Q: Which surface of the target does this antibody cover? The target is the thiamine biosynthesis protein ThiS from an unclassified member of the Chloroflexota, and the binder is an antibody Fv, a heavy-chain and a light-chain variable domain. Residues are numbered sequentially along each chain.
Target sequence: MTITIIYRRTETQIEKPVDLTVSKLLNQMNLLPEANLVIRKGELLTEHELIKDGDIIKIVPVISGGQL
Starting heavy-chain and light-chain sequences: VH: EVQLVESGAEVKKPGASVKVSCKASGYPSIVKFYHWVRQAPGQRLEWMGWISAAKGWTKYSQKFQDRVTITRDTSASTAYMELSSLRSEDTAIYYCARVDLPGVGTDSPEPPKIKVYWGQGTLVTVSS VL: QSALTQPASVSGSPGQSITISCTGTSSDVRNLKLVSWFQQHPGKAPKLMLYDDSTRASGVSSRFSGSKSGNTASLTISGLQAEDEADYYCSSDAKGFTRVFGGGTKLTVL

In silico complex, binder last:
């Protein structure tokens, strides 16, 4: 079963690993949790939250508090 | 429309602390960051730090990290900046600024736009 | 060493174009990232003009444009008007997910 990853201007489908958490996803993408927000259907996900089959996951870089 | 209202002007003696508040009202955003920026009279802007409203994470300027604490109260839509061990050179206007990413809750692949809102500034005077 | 260098002042006549530079001068800002530009009139809070190097903030005139090359960012104001007279600040990412402001540039419209 796949999930969709929206990151920057790119939309990618991947096969969902068993027991994929937000923290595992960010680690696999070499992304820091303090520099990226993870959003599903307008909801901000925590690092321990499980990603489900068919999820559309948006990862928003939030470098330096949003570019003041 | 988002508005930021800061607490009133303060007069402090050297060695004291000051805590400035920044209360937000208006349209909510799920992603927002509060920044604190100060400006001494006739001087440049100085960035002090930020806090993530949702996560409570903070980053501080190296210059201020030993004396500044930034906090927030999510239920009151308020951010706070506390500066300790005040000196006369800390006399400045202290601004809060909020950076919002209003499009982040959509499925759009485009990079989020940002909006920046500023408080009116809080004059802190440290007199010896 | 996290300083951004801007000229102290620039001037121009109405209708002319001017450019304000912002250069990273230390290892903490060697490669400028996510540059923002702010306009500040006397006694007022700053106003965001550009972010992400060249993206105009909502409601900002197309007379304001931004660019970046190497370790120098530029703000260009075309069709200069009297109300453009203000202080201008750049900001950039710095080490450790922090921000830094430039020293500011006073623009005078003669």
């Amino acid at each position: 079963m796949t999930i969709t990853i929206i990151y920057r201007r790119t939309e990618t489908q991947i096969e969902k690993p068993v027991d994929l958490t937000v923290s595992k996803l960010l680690n696999q993408m070499n992304l820091l949790p303090e520099a990226n927000l993870v959003i599903r259907k307008g909801e901000l996900l925590t690092e321990h939250e499980l990603i489900k089959d068919g999820d559309i996951i948006k990862i928003v870089p939030v470098i330096s508090g949003g570019q003041l | 429309e988002v508005q930021l209202v800061e607490s009133g002007a303060e007069v402090k003696k050297p060695g004291a602390s000051v805590k400035v508040s920044c209360k937000a009202s208006g349209y909510p955003s799920i992603v927002k960051f509060y920044h604190w920026v100060r400006q001494a009279p006739g001087q440049r802007l100085e960035w002090m730090g930020w806090i993530s409203a949702a996560k409570g994470w903070t980053k501080y300027s190296q210059k201020f990290q030993d004396r500044v604490t930034i906090t927030r109260d999510t239920s009151a839509s308020t951010a706070y900046m506390e500066l300790s061990s005040l000196r006369s050179e800390d006399t400045a206007i202290y601004y809060c600024a909020r950076v919002d990413l209003p499009g982040v809750g959509t499925d759009s692949p485009e990079p989020p736009k940002i909006k920046v809102y500023w408080g009116q500034g809080t004059l802190v005077t440290v007199s010896s | 060493q996290s300083a951004l260098t801007q000229p102290a002042s620039v001037s121009g006549s109405p209708g002319q174009s001017i450019t304000i530079s912002c250069t990273g001068t230390s290892s903490d800002v060697r490669n400028l990232k996510l540059v923002s530009w702010f306009q500040q009139h006397p006694g007022k809070a700053p106003k965001l003009m550009l972010y992400d190097d060249s993206t105009r903030a909502s409601g900002v005139s197309s007379r304001f444009s931004g660019s970046k090359s190497g370790n120098t960012a530029s703000l260009t104001i075309s069709g200069l008007q009297a109300e453009d007279e203000a202080d201008y600040y750049c900001s950039s990412d710095a080490k450790g997910f922090t921000r830094v402001f430039g020293g500011g540039t006073k623009l005078t419209v003669l």

A: It covers a mostly nonpolar face, made of strand residues such as Ile39, Lys58 and Val60, the stretch around Leu37 and Gly42, and the tail from Val62 to Leu68. The heavy chain spans most of it. Its Phe33 and Trp50 sit on the tail, its Trp57 lies on Glu34, and its third CDR loop runs along Lys58 and Val60 to Arg9. The light chain holds the tail from the other side, around Ile63, Ser64, Gln67 and Leu68. Everything said here about structure and binding is a plausible estimate from a structure prediction model; none of it has been measured.

Q: Take heavy-chain Gly105Arg + Asp107Glu with light-chain Asp93Tyr. Gly105 only grazes the target's Gly42, Asp107 lightly touches Ile6, Lys41 and Ile56, and Asp93 hydrogen-bonds to Ser64. How does this mutant compare with the starting design?

A: It is a poorer predicted binder, so the starting design remains the running best. The model cannot place the mutant reliably, which leaves its new contacts unknown. One possible reason is that a large, charged arginine is hard to fit where glycine sat, but the three mutations are not separated.

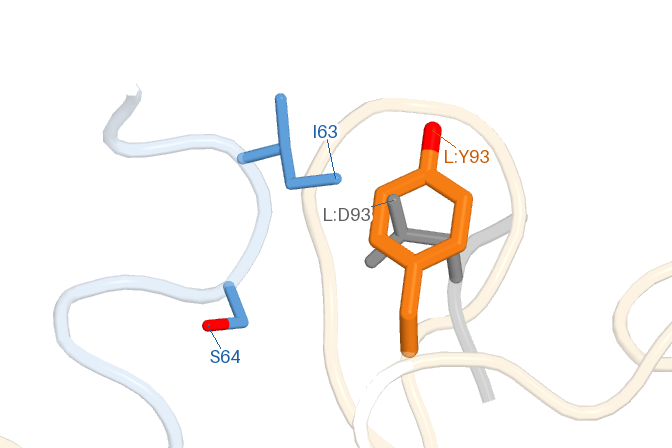
Light-chain Asp93Tyr near target residues Ile63 and Ser64, with the old side chain gray, the new one orange and the target blue. In every panel, a dashed line is a polar contact in that particular model; some don't hold up in repeat predictions, and the text doesn't count them.

Q: Next, heavy-chain Trp57Val + Pro109Ser with light-chain Ser91Leu. Trp57 packs against Glu34, Pro109 makes slight contact with Ile6 and Arg8, and the Ser91 side chain hydrogen-bonds to the backbone of Leu68. What happens?

A: The mutant comes out behind in the prediction, and the running best stands. Again there is no trustworthy placement to read contacts from. Valine offers much less surface than tryptophan, which may contribute, though the blame cannot be assigned within the trio.

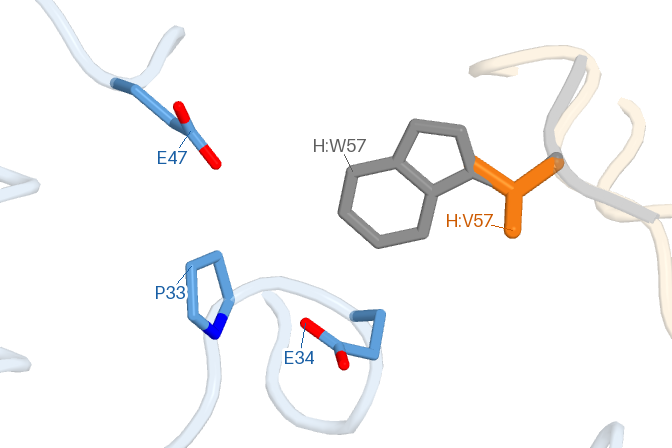
Heavy-chain Trp57Val, laid onto the earlier design's pose, near target residues Pro33, Glu34 and Glu47.

Q: And heavy-chain Ile30Val + Thr106Ala with light-chain Ser91Ile? Ile30 packs on Gly42, the backbone of Thr106 hydrogen-bonds to Lys58, and Ser91 has the Leu68 bond just described.

A: Predicted binding is about level with the running best, which is kept. Val30 rests on Gly42 and Glu43, Ala106 keeps only a light touch on Lys58, and Ile91 trades its hydrogen bond for packing on Leu68. Elsewhere, heavy-chain Pro109 gains packing and a backbone-to-backbone hydrogen bond with Arg9, light-chain Ser36 gains a bond to the backbone of Leu68, and heavy-chain Ala97 loses its packing there. Gains and losses may roughly cancel.

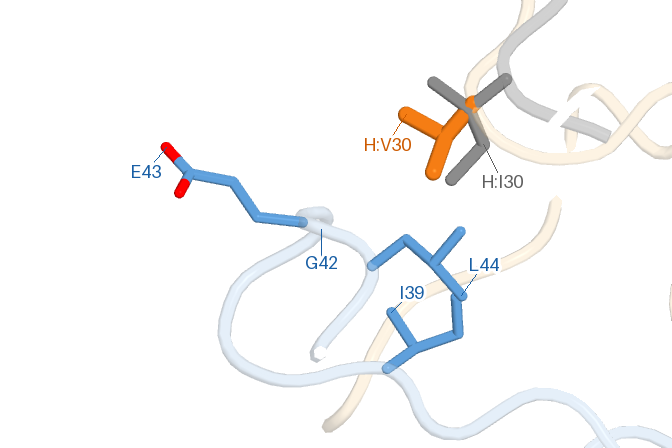
Heavy-chain Ile30Val near target residues Ile39, Gly42, Glu43 and Leu44.

Q: Consider heavy-chain Val104Gln + Pro111Leu with light-chain Tyr51Gly. Val104 packs on Ile39 and Val60 while its backbone hydrogen-bonds to Lys58; Pro111 packs on Arg9; Tyr51 grazes Gln67.

A: This combination is predicted to impair binding, and it is not carried forward. The model gives no dependable position for the new side chains. Polar glutamine probably suits the nonpolar pair Ile39 and Val60 less well than valine, although the other two mutations may also matter.

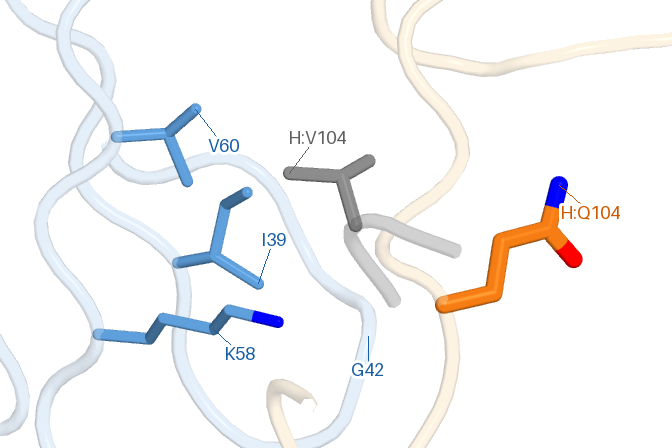
Heavy-chain Val104Gln, laid onto the earlier design's pose, near target residues Ile39, Gly42, Lys58 and Val60.

Q: What about heavy-chain Val116Ala with light-chain Asp93Tyr + Phe97Gly? Val116 packs on Leu68, Asp93 bonds to Ser64, and Phe97 packs on Leu32, Ala35 and Ile63.

A: A poorer predicted binder than the running best, which therefore stays unchanged. The mutant's contacts cannot be read with confidence. Two of the mutations strip away nonpolar surface that faces nonpolar target residues, a likely but unproven cause.

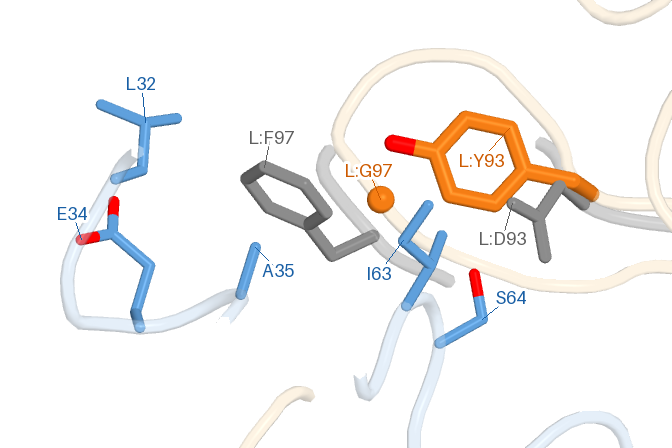
Light-chain Phe97Gly and Asp93Tyr, laid onto the earlier design's pose, near target residues Leu32, Glu34, Ala35, Ile63 and Ser64.

Q: Now heavy-chain Ile30Thr + Phe33Leu with light-chain Leu34Val. Ile30 packs on Gly42, Phe33 on Val62, Gly65 and Gly66, and Leu34 on Ile63 and Gln67.

A: The mutant comes out behind in the prediction and is set aside. Its pose is too uncertain to describe. Each mutation reduces nonpolar surface at the interface, which may explain the drop, but their shares cannot be told apart.

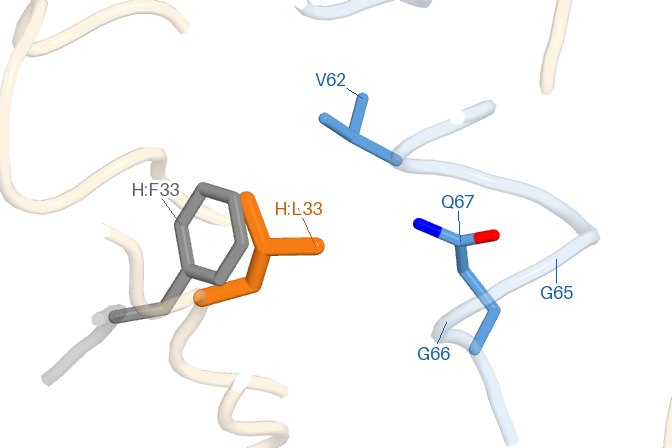
Heavy-chain Phe33Leu near target residues Val62, Gly65, Gly66 and Gln67.

Q: Try a single mutation, light-chain Lys95Arg. Lys95 has no lasting contact with the target.

A: It makes no clear difference to predicted binding, and the running best is retained. Arg95 has no lasting contact either. The mutation keeps the positive charge at a position that does not engage the target, so a flat result is unsurprising.

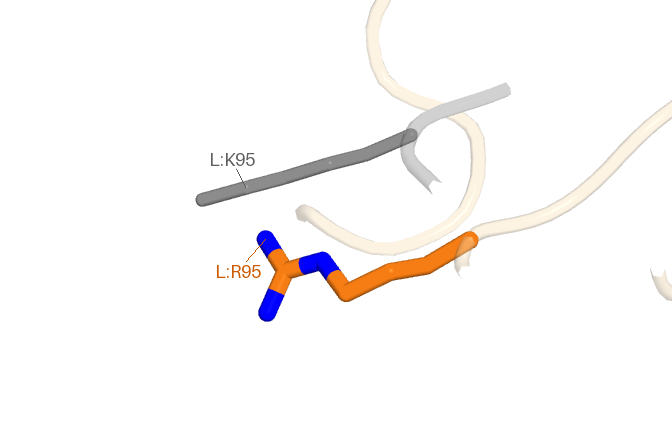
Light-chain Lys95Arg, with no target residue close enough to be drawn.

Q: Another single mutation, heavy-chain Ser52Leu. Ser52 lies in the second CDR loop and makes no steady contact with the target.

A: It is a far better predicted binder and becomes the running best. Leu52 packs on Leu37. Heavy-chain Trp57 now also reaches Leu37 and Val62, and Pro109 gains a backbone-to-backbone hydrogen bond with Arg9, while Gly103 loses its backbone bond to Lys58. Since nothing else is changed, the predicted gain belongs to this mutation, probably because a nonpolar side chain suits Leu37 better than a small polar one.

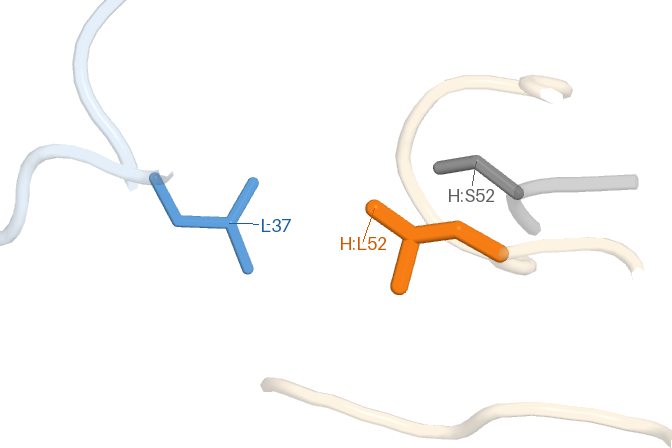
Heavy-chain Ser52Leu near target residue Leu37.

Q: With Leu52 in place, take heavy-chain Gly105Ser + Val116Phe and light-chain Leu34Tyr. In the running best, Gly105 shares a backbone-to-backbone hydrogen bond with Gly42, Val116 packs on Leu68, and Leu34 packs on Gln67.

A: This mutant is a much poorer predicted binder, so it is dropped. Ser105 has no steady contact, Phe116 still packs on Leu68, and Tyr34 packs on Arg8 and Ile63 and hydrogen-bonds to Arg8. In the heavy chain, Leu101 gains Gly66, and the backbones of Pro102 and Gly103 bond to Lys58. Against that, Ile30 leaves Ile39, Ala97 leaves Leu68, and Val104 loses its backbone bond to Lys58. The contacts do not show which mutation is responsible.

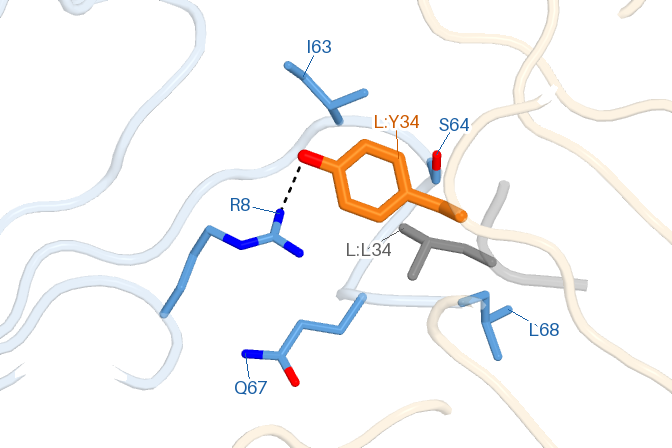
Light-chain Leu34Tyr near target residues Arg8, Ile63, Ser64, Gln67 and Leu68.

Q: Then heavy-chain Thr106Ser + Asp107Lys with light-chain Phe97Ile. Thr106 bonds to Lys58 through its backbone, Asp107 packs on Ile56, and Phe97 packs on Ala35 and Ile63.

A: The trio is predicted to impair binding, and the running best holds. Ser106 and Lys107 lose steady contact, and Ile97 just brushes Ile63. Heavy-chain Ile30 gains Leu44, but Gly105 loses its bond with Gly42, and Pro109 loses both its bond to and its packing on Arg9. Replacing a negative charge with a positive one near the target's Lys58 may be unfavorable, though this is not isolated.

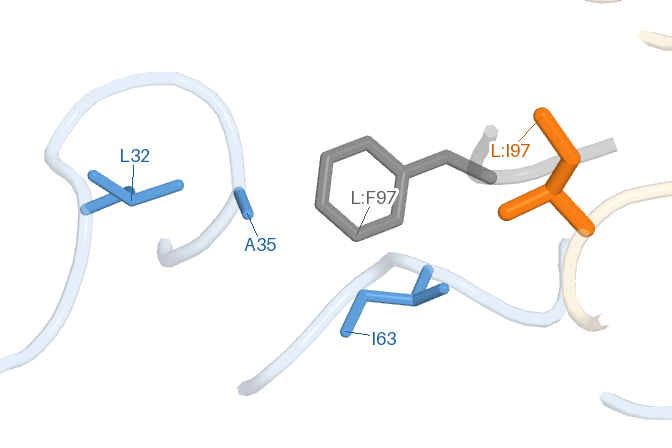
Light-chain Phe97Ile near target residues Leu32, Ala35 and Ile63.

Q: What does light-chain Asp93Glu do alone? In the running best, Asp93 packs on Ser64.

A: It comes out neither clearly ahead nor behind in the prediction, and it is not adopted. Glu93 packs on Ile63 instead, while heavy-chain Trp50 gains Val62 and light-chain Leu34 gains Ile63. The negative charge is preserved, which may be why so little changes.

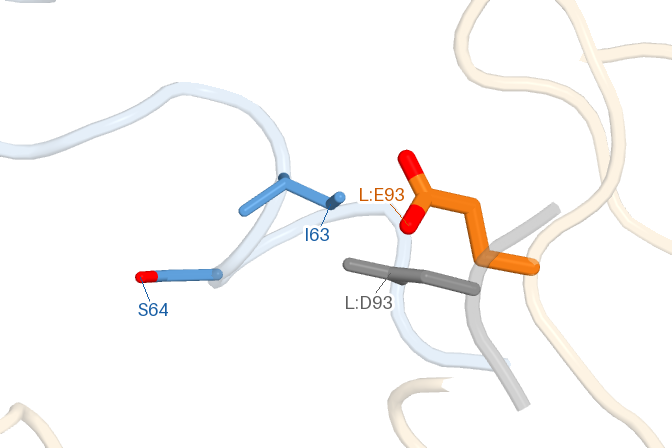
Light-chain Asp93Glu near target residues Ile63 and Ser64.

Q: How about heavy-chain Trp50Leu + Lys55Tyr with light-chain Ser91Phe? Trp50 packs on Gly65, Lys55 packs on Leu37 and hydrogen-bonds to the backbone of Leu45, and Ser91 bonds to the backbone of Leu68.

A: Predicted binding falls heavily, and the mutant is rejected. No reliable arrangement emerges for it. Losing tryptophan's broad aromatic surface is one plausible cause, but all three positions had contacts to lose.

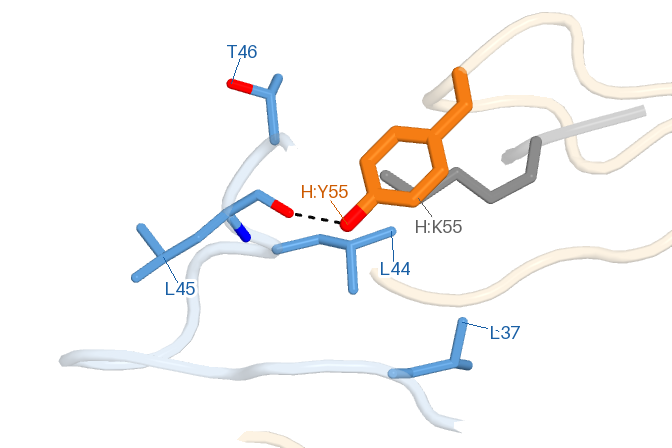
Heavy-chain Lys55Tyr near target residues Leu37, Leu44, Leu45 and Thr46.

Q: Next, heavy-chain Ala97Trp + Val104Lys with light-chain Arg99Ser. Ala97 packs on Leu68; Val104 packs on Ile39 and Val60, with its backbone bonded to Lys58; Arg99 packs on Gln67 and hydrogen-bonds to the backbones of Gln67 and Leu68.

A: It is a far poorer predicted binder, leaving the running best as it was. The mutant's contacts are too uncertain to list. Lysine would bring a charge to a nonpolar patch beside the target's own Lys58, a likely mismatch, yet the other mutations could weigh as much.

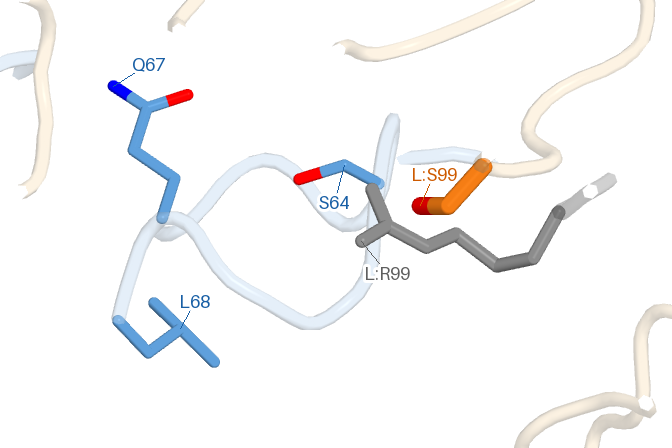
Light-chain Arg99Ser near target residues Ser64, Gln67 and Leu68.

Q: And heavy-chain Ile30Val + Val99Ile with light-chain Asp52Glu? Ile30 packs on Ile39, Val99 packs on Gly66 and Leu68, and the backbone of Asp52 hydrogen-bonds to Gln67.

A: The mutant comes out far behind in the prediction and goes no further. Val30 only skims Gly42 and Leu44, and Ile99 keeps both of its contacts. Glu52 keeps the backbone bond and adds a salt bridge with Arg9, plus packing and a side-chain hydrogen bond on Gln67. In the heavy chain, Gly103 gains a backbone bond to Lys58, but Val104 loses its own, and Gly105 and Pro109 lose their backbone bonds to Gly42 and Arg9. These mixed changes do not readily explain so large a drop.

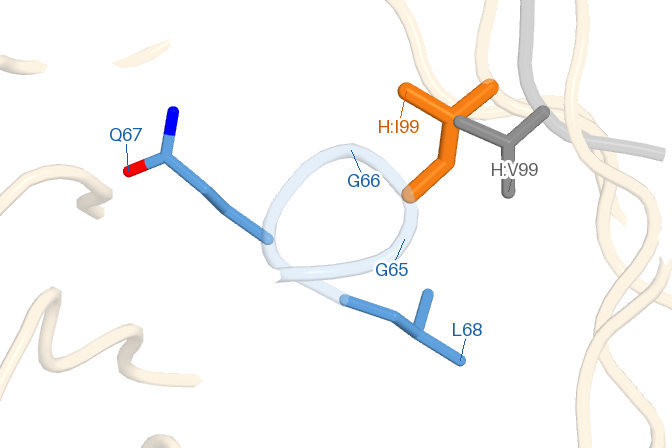
Heavy-chain Val99Ile near target residues Gly65, Gly66, Gln67 and Leu68.

Q: Take heavy-chain Lys32Tyr with light-chain Asp93Glu + Phe97Leu. Lys32 has no steady contact, Asp93 packs on Ser64, and Phe97 packs on Ala35 and Ile63.

A: This is a better predicted binder, and all three mutations join the running best. Tyr32 still has no steady contact, and Leu97 lightly touches Ala35, Val62, Ser64 and Gly65. Glu93 packs on Ser64 and hydrogen-bonds to both its side chain and its backbone. Light-chain Arg99 also bonds to Ser64, Trp50 gains Val62 and Leu34 gains Ile63, while heavy-chain Ile114 loses Gln67. The stronger hold on Ser64 may help, but Asp93Glu alone gave no clear gain, so the credit stays with the group.

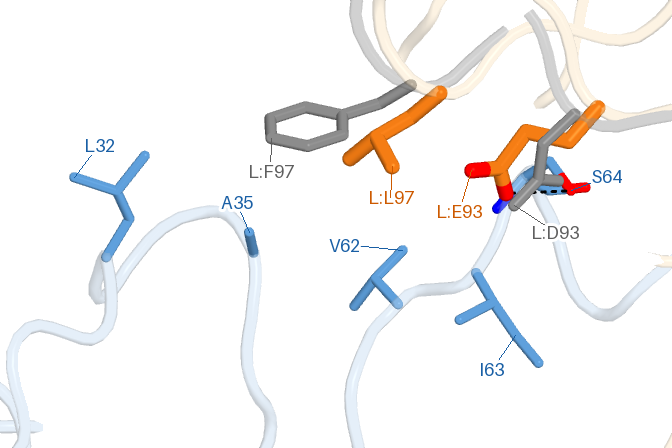
Light-chain Phe97Leu and Asp93Glu near target residues Leu32, Ala35, Val62, Ile63 and Ser64.

Q: On that design, what does heavy-chain Lys55Asp do? Lys55 packs on Leu37.

A: It is a far poorer predicted binder, and the mutation is refused. Its placement is unreliable, so the new contacts stay unknown. As a single mutation, it ties the predicted loss to this position. Aspartate is shorter and reverses the charge, and either could be the reason.

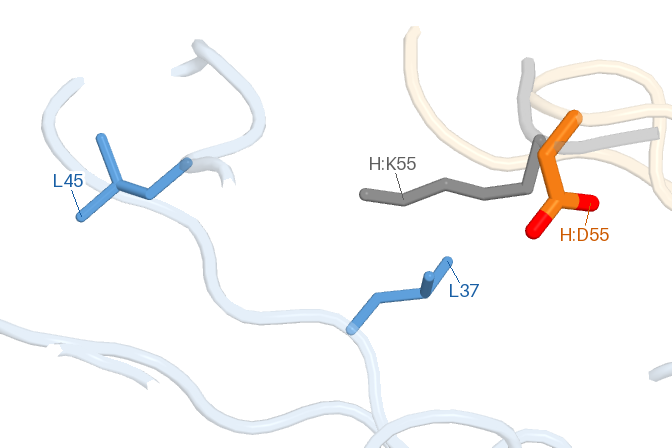
Heavy-chain Lys55Asp near target residues Leu37 and Leu45.

Q: Which design finishes as the overall best?

A: The one carrying heavy-chain Lys32Tyr + Ser52Leu and light-chain Asp93Glu + Phe97Leu. It is a far better predicted binder than the starting design, with a confidently modelled interface.
Final heavy-chain and light-chain sequences: VH: EVQLVESGAEVKKPGASVKVSCKASGYPSIVYFYHWVRQAPGQRLEWMGWILAAKGWTKYSQKFQDRVTITRDTSASTAYMELSSLRSEDTAIYYCARVDLPGVGTDSPEPPKIKVYWGQGTLVTVSS VL: QSALTQPASVSGSPGQSITISCTGTSSDVRNLKLVSWFQQHPGKAPKLMLYDDSTRASGVSSRFSGSKSGNTASLTISGLQAEDEADYYCSSEAKGLTRVFGGGTKLTVL

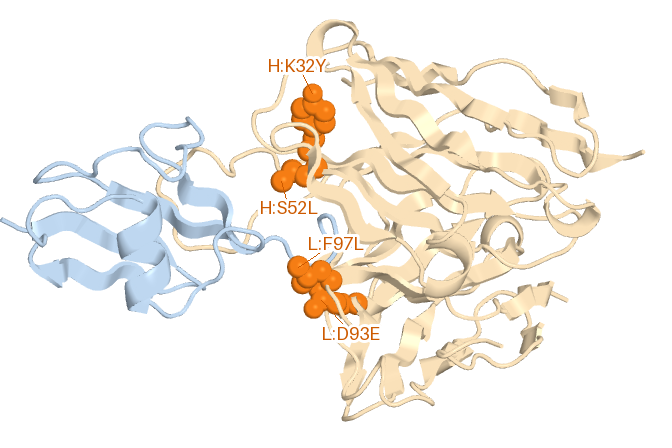
The whole final complex, with the target pale blue, the binder pale orange and the side chains that differ from the start shown as orange spheres.

Q: So what does this target want from a binder?

A: The predictions favor nonpolar side chains over its nonpolar face. The clearest lesson is heavy-chain position 52, where leucine against Leu37 brings a large predicted gain by itself. Next to it, position 55 favors lysine: aspartate alone is strongly disfavored, and tyrosine fails in a group.

Other lessons are less certain because mutations came together. Heavy-chain Phe33, Trp50 and Trp57 supply broad aromatic surface to the tail, Glu34 and Leu37, and every mutant that shrinks one of them does worse. Val104 faces Ile39 and Val60, where polar or charged replacements appear only in poorer mutants. Gly105 is best left alone, since neither arginine nor serine appears in a successful mutant.

On the light chain, position 93 favors an acidic side chain near Ser64; aspartate and glutamate are both tolerated, while tyrosine appears only in poorer mutants. Arg99 holds the tail by hydrogen bonds, and its one replacement, serine, belongs to a failed group. Position 97 accepts leucine in the best design, whereas glycine and isoleucine occur in losing ones. Position 91 is less strict than its hydrogen bond suggests, because isoleucine sits in a mutant that holds level.

What to avoid, then, is trimming the large aromatics, placing polar or charged groups against Ile39 and Val60, and reversing the charge at heavy-chain position 55.